User: How does a binder cover a surface that offers a few greasy side chains, an acid, an arginine and a stretch of polar loop backbone all at once? Greasy contacts want water pushed out, while the charges and the backbone want partners. The target is an HTH cro/C1-type domain-containing protein, from a family best known for binding DNA, and the binder is a nanobody.
Target sequence: MSVLKNRLKEHRSARNLTQADLAVMAQVSRKTINTIENEVFIPSTLLALSLARVLDVKVEDLFYLEET
Starting nanobody: QVQLVESGGGLVQPGGSLRLSCAASGSISSFLIMGWYRQAPGEQRESVASMLGDEPRGYADSVKGRFTISRDNAKNTVALQMNSLKPEDTAVYYCHALRRVGAGYVRYWGQGTQVTVSS

Modelled complex:
Amino acid sequence: MSVLKNRLKEHRSARNLTQADLAVMAQVSRKTINTIENEVFIPSTLLALSLARVLDVKVEDLFYLEET
Amino acid sequence: QVQLVESGGGLVQPGGSLRLSCAASGSISSFLIMGWYRQAPGEQRESVASMLGDEPRGYADSVKGRFTISRDNAKNTVALQMNSLKPEDTAVYYCHALRRVGAGYVRYWGQGTQVTVSS
């Protein structure tokens, strides 16, 4: 069984962006960013690619599968 | 050396209006995000509304329909029109701006302006 993990907080923080900043840039709520970072919400493919574009990284740099 | 200066704060009765303005020392077109945070005593600073370029974004749920953010490139300002003010809107309001520098961003803050909504 795979679980979705992410490095979103790491990449956001390295760029000196708050959750609110990233939310504005990605056109979602701050709560959405917070719940993704805390692994409460699994983003859509569109949102995952949008976050990667906003942060100028590959989507695989942000999201990966971990086997349980 | 970017400086942000807020103006327009003050004391107002519930149901009243205020217009906050934030003037920048450099061109506001150089900022990716420019907008407003607020902080009430004992609370964390919270985002109120932002401009993403020329587009209003990120209104807090508590202010939707009452607050309007706008940008005036000729005056080099970002404004927050605050209507139907409530005591819960009492806070120090901070202008902030975010500029891309290399692969990251630099954030600038104003000194803040007090808004007090009280009978």

Expert: The greasy part is mainly Val24 and Met25 of the target, with Asp21 beside them and Arg15, Asn16 and Leu17 leading into the loop. In the starting model, the nanobody's CDR1 and CDR2 cover Val24 and Met25, while CDR3 reaches Asp21 and the loop. Numbers run sequentially along each chain, not by an antibody scheme. All structures and binding effects here are computed estimates, and only experiments could confirm them.

User: The first round puts arginine in place of Leu32 in CDR1 and phenylalanine in place of Tyr105 in CDR3. Leu32 packs against the target's Met25. Tyr105 packs against Arg15, Leu17 and Met25, and its backbone hydrogen-bonds to Arg15 and Asn16. What happens?

Expert: The pair is predicted to be advantageous, so both mutations enter the reference. Arg32 still packs on Met25, and Phe105 keeps Leu17 and Met25 but loses the backbone bonds. Elsewhere, the binder's Tyr37 gains a hydrogen bond to Asp21, and Arg100 gains one to the backbone of Val54. Those new polar contacts may offset the lost ones, though the two mutations can't be credited separately.

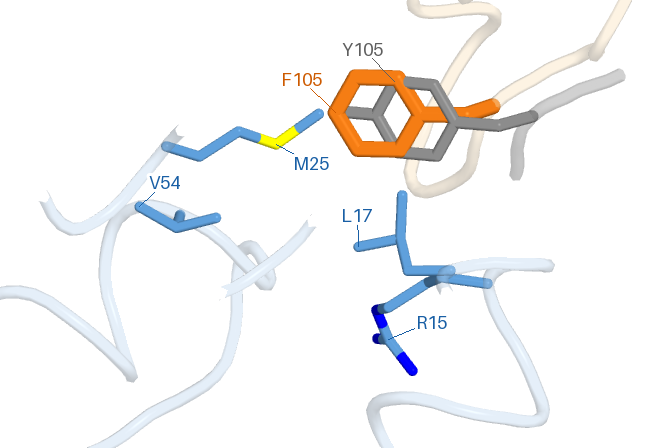
Phenylalanine in place of Tyr105, with the old side chain gray, the new one orange and the target's Arg15, Leu17, Met25 and Val54 blue. Here and below, any dashes link polar atoms that lie close in one sampled model; the description keeps to bonds found in a majority of the models.

User: Next, leucine in place of Arg32, which restores the starting residue, together with serine in place of Ala103 in CDR3. Arg32 packs on Met25, and Ala103 only grazes Arg15 and Leu55. Does the pair help?

Expert: No, it is predicted to be damaging, and the reference stays put. Leu32 still packs on Met25, Ser103 gains a backbone hydrogen bond to Arg15, and Phe105 now packs on Arg15 too. The listed contacts therefore don't explain the decline. Losing arginine's positive charge is one possible cause.

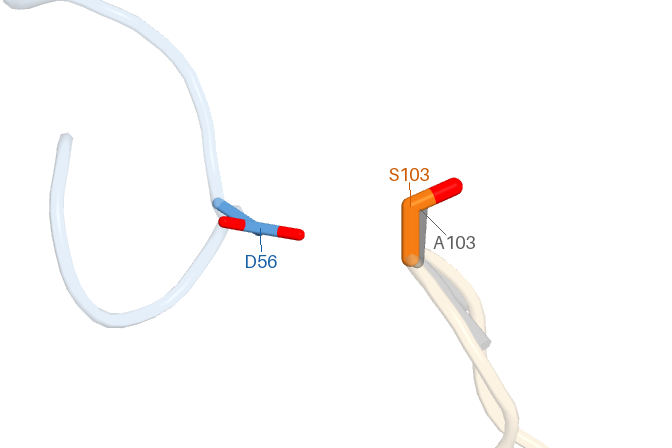
Serine in place of Ala103, shown with the target's Asp56.

User: What about leucine in place of Ile33 in CDR1, with glycine in place of Ser50 and serine in place of Gly58, both in CDR2? Ile33 packs on Asp21, Val24 and Met25, Ser50 packs on Val24, and Gly58 has only a marginal contact with Val24.

Expert: This trio is predicted to be strongly damaging, so the reference is unchanged. Leu33 keeps all three of its neighbors and Ser58 adds little, but Gly50 hardly reaches Val24. Arg32 also lets go of Met25, and Leu52 of Val24. The likely problem is thinner packing over the greasy patch, whichever mutation starts it.

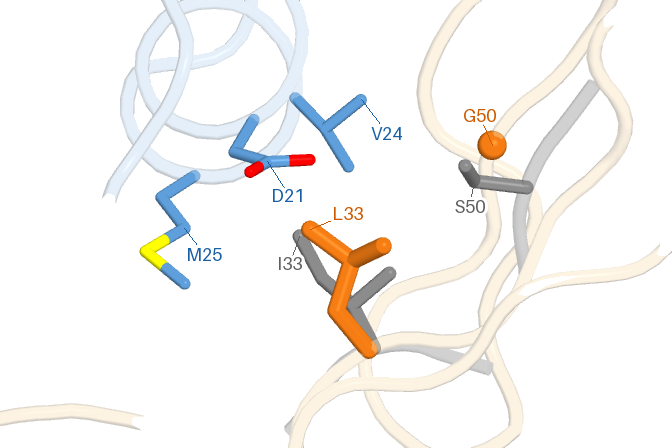
Leucine in place of Ile33 and glycine in place of Ser50, near the target's Asp21, Val24 and Met25.

User: Another round combines glycine in place of Ser50, glycine in place of Leu98 in CDR3 and methionine in place of Phe105. Ser50 sits on Val24, Leu98 on Asp21, and Phe105 on Leu17 and Met25. Can the interface absorb that?

Expert: Apparently not: the combination is predicted to be strongly damaging and is not kept. The model no longer places the binder with confidence, so there are no new contacts to read. Two of the three replacements have no side chain beyond a hydrogen, which probably leaves too little to pack.

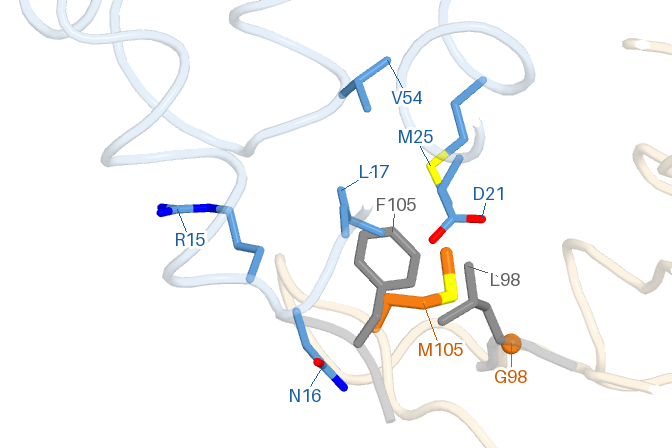
Methionine in place of Phe105 and glycine in place of Leu98, laid onto the earlier design's pose, with the target's Arg15, Asn16, Leu17, Asp21, Met25 and Val54.

User: Now take tyrosine in place of His96 and histidine in place of Phe105, both in CDR3. His96 lies near Asp21 with little contact, and Phe105 packs on Leu17 and Met25.

Expert: Together they are predicted to be advantageous, and both join the reference. Tyr96 hydrogen-bonds to Asp21. His105 bonds to the backbone of Arg15 through its side chain, while its own backbone bonds to Arg15 and Asn16; it still packs on Leu17. Arg107 gains a hydrogen bond to Asn16 and packing on Thr18, although Tyr37 and Arg100 lose their hydrogen bonds. Polar side chains probably suit this polar stretch better.

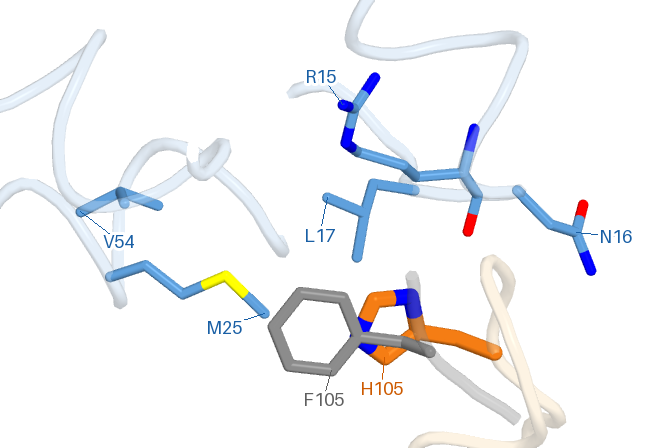
Histidine in place of Phe105, near the target's Arg15, Asn16, Leu17, Met25 and Val54.

User: The following round has glutamine in place of Arg57 in CDR2 and serine in place of Arg107 in CDR3. Arg57 packs on Gln27 and hydrogen-bonds to it. Arg107 forms a salt bridge with Asp21, hydrogen-bonds to Asn16, including its backbone, and packs on Thr18. Are both arginines replaceable?

Expert: Not as a pair. The change is predicted to be strongly damaging, the reference holds, and no confident placement remains. Serine is short and uncharged, so it cannot replace Arg107's salt bridge, which is a plausible cause, but the round doesn't separate the two positions.

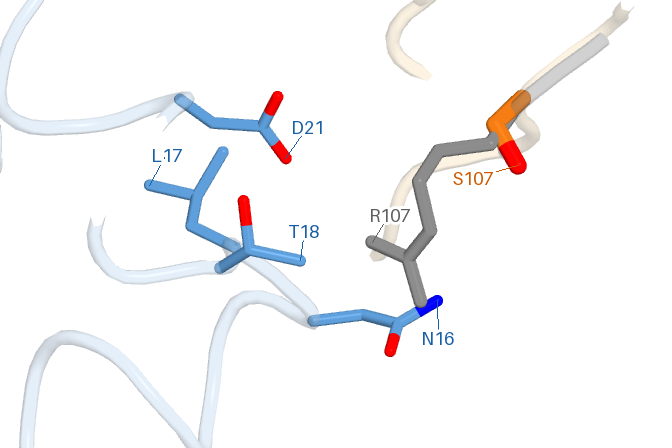
Serine in place of Arg107, laid onto the earlier design's pose, with the target's Asn16, Leu17, Thr18 and Asp21.

User: Consider valine in place of Arg32 and arginine in place of Tyr96. Arg32 now packs on Met25 and hydrogen-bonds to the backbone of Val54, while Tyr96 hydrogen-bonds to Asp21.

Expert: That pair, too, is predicted to be strongly damaging, and it is dropped. The binder settles in a different pose, where Val32 has no steady contact. Arg96 bonds to the backbone of Arg53 and Val54 but lies close to Arg15, and two like charges that near each other probably repel.

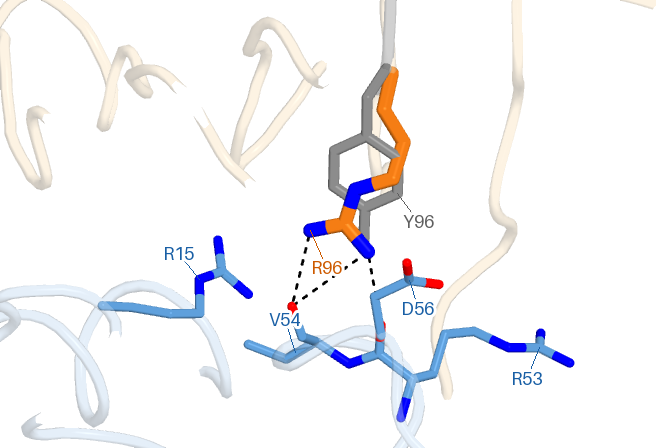
Arginine in place of Tyr96, with the old binder laid onto the new pose, near the target's Arg15, Arg53, Val54 and Asp56.

User: Then there is histidine in place of Arg57 with aspartate in place of Gly104 in CDR3. Arg57 packs on and hydrogen-bonds to Gln27, and Gly104 lightly touches Arg15.

Expert: It is predicted to be damaging, though less severely than the last pair, and the reference stays. His57 still packs on Gln27 but loses the hydrogen bond. Asp104 makes only light contact with Ala14, Arg15 and Asn16, and Arg107 loses its packing on Thr18. Fewer firm contacts may account for the drop.

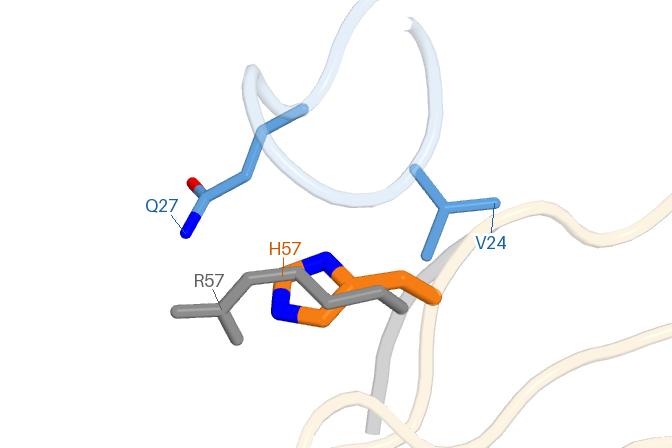
Histidine in place of Arg57, near the target's Val24 and Gln27.

User: Suppose the charge is kept, with lysine in place of both Arg32 and Arg107. Arg32 serves Met25 and the Val54 backbone; Arg107 serves Asp21, Asn16 and Thr18.

Expert: Even so, the double mutation is predicted to be strongly damaging, and neither lysine is adopted. The placement is no longer confident. Positive charge alone seems insufficient: arginine's larger head group can form more hydrogen bonds at once than lysine's single amine.

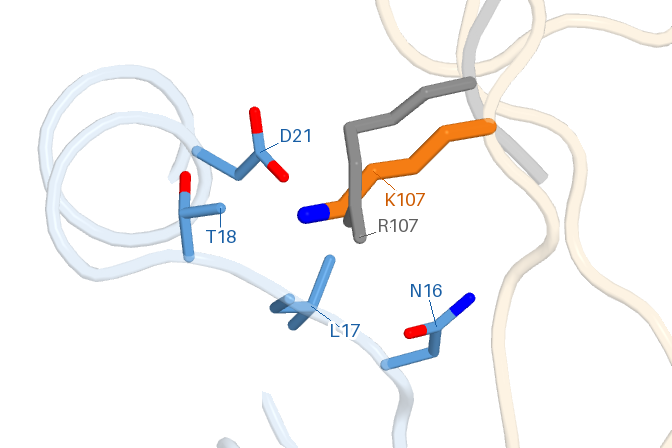
Lysine in place of Arg107, near the target's Asn16, Leu17, Thr18 and Asp21.

User: How about phenylalanine in place of both Leu98 and His105? Leu98 packs on Asp21, and His105 has its bonds to Arg15 and Asn16 plus packing on Leu17.

Expert: This is predicted to be strongly damaging, with no confident pose to examine, so the reference remains. Phenylalanine cannot supply the hydrogen bond made by the His105 side chain. It did sit at 105 in an earlier reference, however, so the bulkier residue at 98 may matter as well.

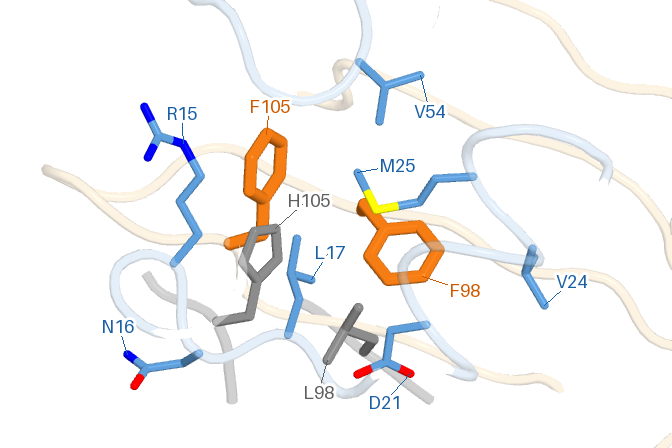
Phenylalanine in place of His105 and Leu98, near the target's Arg15, Asn16, Leu17, Asp21, Val24, Met25 and Val54.

User: The next pair is aspartate in place of Tyr96 and histidine in place of Arg107. Tyr96 hydrogen-bonds to Asp21, and Arg107 pairs with that same acid while also holding Asn16 and Thr18.

Expert: Here again the prediction is strongly damaging, and the reference doesn't move. No reliable contacts survive to be described. An aspartate facing Asp21 probably brings repulsion, just as the firm positive charge at 107 is weakened.

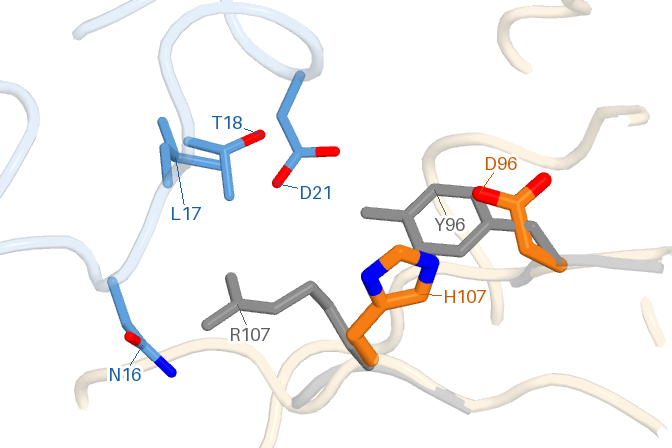
Histidine in place of Arg107 and aspartate in place of Tyr96, laid onto the earlier design's pose, with the target's Asn16, Leu17, Thr18 and Asp21.

User: Try alanine in place of Ser50 and tyrosine in place of Leu98. Ser50 packs on Val24 and Leu98 on Asp21.

Expert: The two are predicted to be strongly damaging together, and are left out. The pose shifts: Ala50 only skims Val24 and Met25, while Tyr98 packs on Arg15 and hydrogen-bonds to it. Those contacts look respectable, so perhaps tyrosine is simply too large for leucine's place in the original pose.

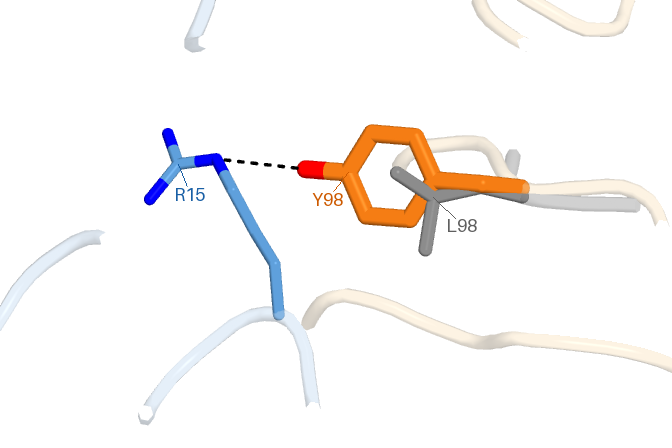
Tyrosine in place of Leu98, with the old binder laid onto the new pose, near the target's Arg15.

User: Alanine in place of Ser50 also appears with arginine in place of Tyr96. The old contacts are Val24 for Ser50 and a hydrogen bond to Asp21 for Tyr96. Wouldn't arginine like that acid?

Expert: In principle, yes, yet the pair is predicted to be strongly damaging, and the reference is retained. With no confident pose, the contacts cannot explain why. Opposite charge to Asp21 evidently does not rescue this combination.

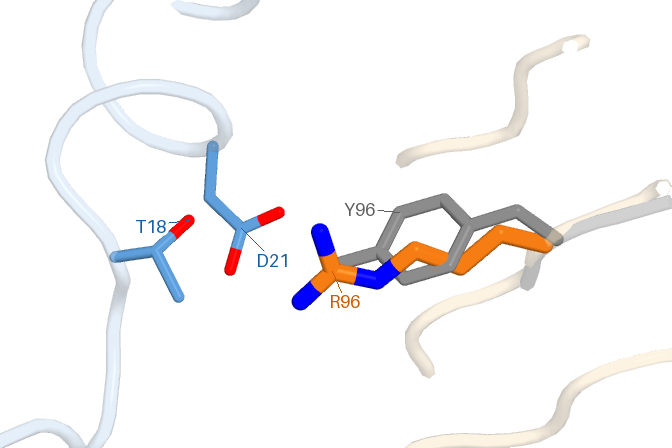
Arginine in place of Tyr96, laid onto the earlier design's pose, with the target's Thr18 and Asp21.

User: Another trio has leucine in place of Gly58, serine in place of Ala103 and threonine in place of Gly104. Gly58 has no steady contact, and the other two only brush the target, Ala103 at Ala14 and Arg15, Gly104 at Arg15.

Expert: This one is predicted to be advantageous, and all three mutations are carried forward. Leu58 packs on Ala23, Val24, Gln27 and Val28, and Thr104 hydrogen-bonds to the backbone of Arg15. Ser103 still makes only light contact, and Arg57 loses its hydrogen bond to Gln27. Added greasy packing and a new polar contact both fit the gain, but their shares are unknown.

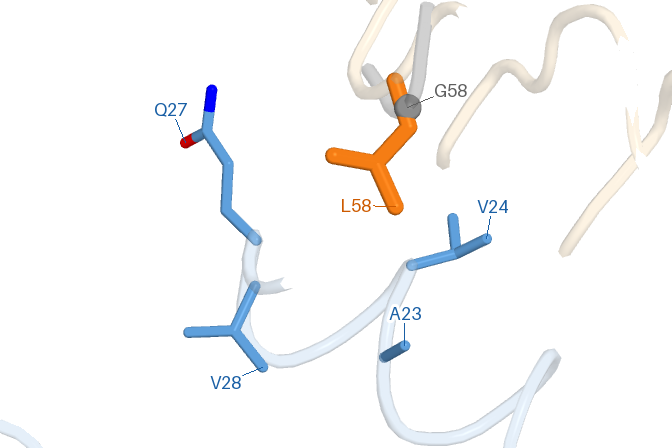
Leucine in place of Gly58, near the target's Ala23, Val24, Gln27 and Val28.

User: With those in place, what do leucine in place of Arg57 and tyrosine in place of Leu98 do? Arg57 packs on Gln27, and Leu98 on Asp21.

Expert: They are predicted to be strongly damaging as a pair, so the reference is kept. The confident pose is lost, and with it any direct explanation. Tyrosine's bulk at 98 is again a suspect, but it has not been tried alone.

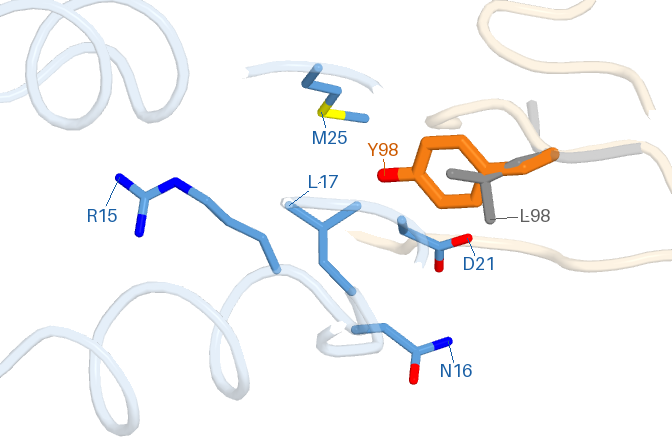
Tyrosine in place of Leu98, laid onto the earlier design's pose, with the target's Arg15, Asn16, Leu17, Asp21 and Met25.

User: And aspartate in place of Arg57, methionine in place of Leu58 and threonine in place of Leu98? Arg57 is on Gln27, Leu58 covers Ala23, Val24, Gln27 and Val28, and Leu98 is on Asp21.

Expert: The trio is predicted to be tolerated, with essentially no change, so the reference is not replaced. Asp57 has no steady contact, and Thr98 barely meets Asp21. Arg107 also loses its salt bridge there. Met58 keeps Val24, Gln27 and Val28, however, and Leu52 now packs on Val24. Retained greasy packing may balance the losses.

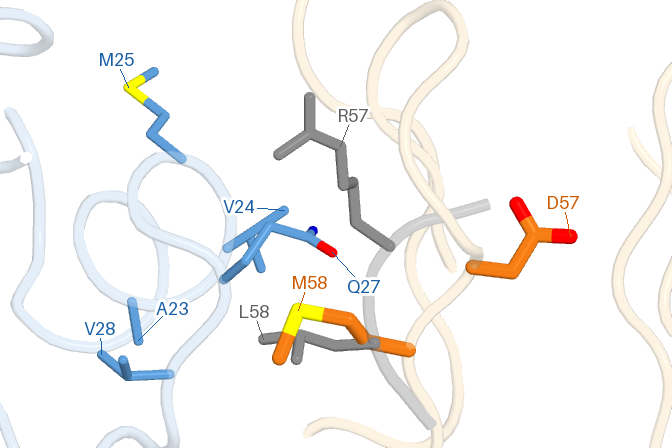
Methionine in place of Leu58 and aspartate in place of Arg57, near the target's Ala23, Val24, Met25, Gln27 and Val28.

User: Finally, threonine in place of Glu55 in CDR2, with glycine in place of Leu58. Glu55 has no steady contact, while Leu58 has its four neighbors.

Expert: That is predicted to be tolerated as well, with the ranking about level and the reference unchanged. Thr55 touches nothing steadily and Gly58 gives up all of leucine's packing, but Arg57 regains its hydrogen bond to Gln27. That bond may partly compensate. It also means Leu58 cannot be assumed to drive the earlier gain.

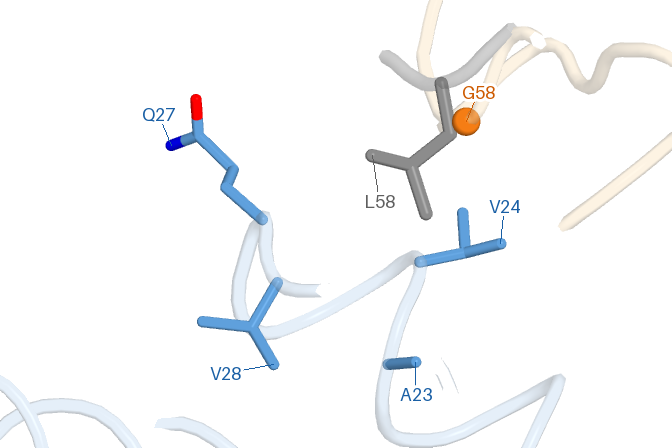
Glycine in place of Leu58, near the target's Ala23, Val24, Gln27 and Val28.

User: So which design comes out on top, and what does this target want from a binder?

Expert: The overall best is the reference that gained Leu58, Ser103 and Thr104, on top of Arg32, Tyr96 and His105. It is predicted to be far better than the start.
Final design: QVQLVESGGGLVQPGGSLRLSCAASGSISSFRIMGWYRQAPGEQRESVASMLGDEPRLYADSVKGRFTISRDNAKNTVALQMNSLKPEDTAVYYCYALRRVGSTHVRYWGQGTQVTVSS

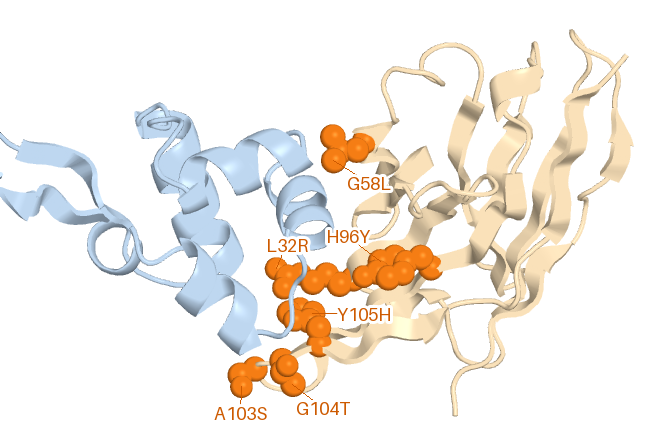
The whole final complex, with the target pale blue, the binder pale orange and the side chains that differ from the start as orange spheres.

Expert: The predictions favor a greasy patch bordered by precise polar contacts. Over Val24 and Met25, keep Ile33, Ser50 and Leu52; glycine or alanine at 50 appears only in strongly damaging combinations. Leucine or methionine at 58 adds packing, but glycine is tolerated there too.

At 32 and 107, arginine is favored. Every replacement tried at either position, including lysine, belongs to a damaging combination, although the salt bridge from Arg107 to Asp21 can vanish without a predicted penalty. At 96, tyrosine suits Asp21, and both arginine and aspartate are best avoided. At 105, histidine serves the Arg15 and Asn16 backbone while packing on Leu17, and Thr104 adds another bond to Arg15.

Position 98 seems to want a modest side chain: leucine works and threonine is tolerated, while glycine, phenylalanine and tyrosine occur only in strongly damaging sets. Position 57 is less clear, since aspartate is tolerated there but histidine, glutamine and leucine all sit in damaging pairs. Because mutations came in groups, these are leanings to test one at a time.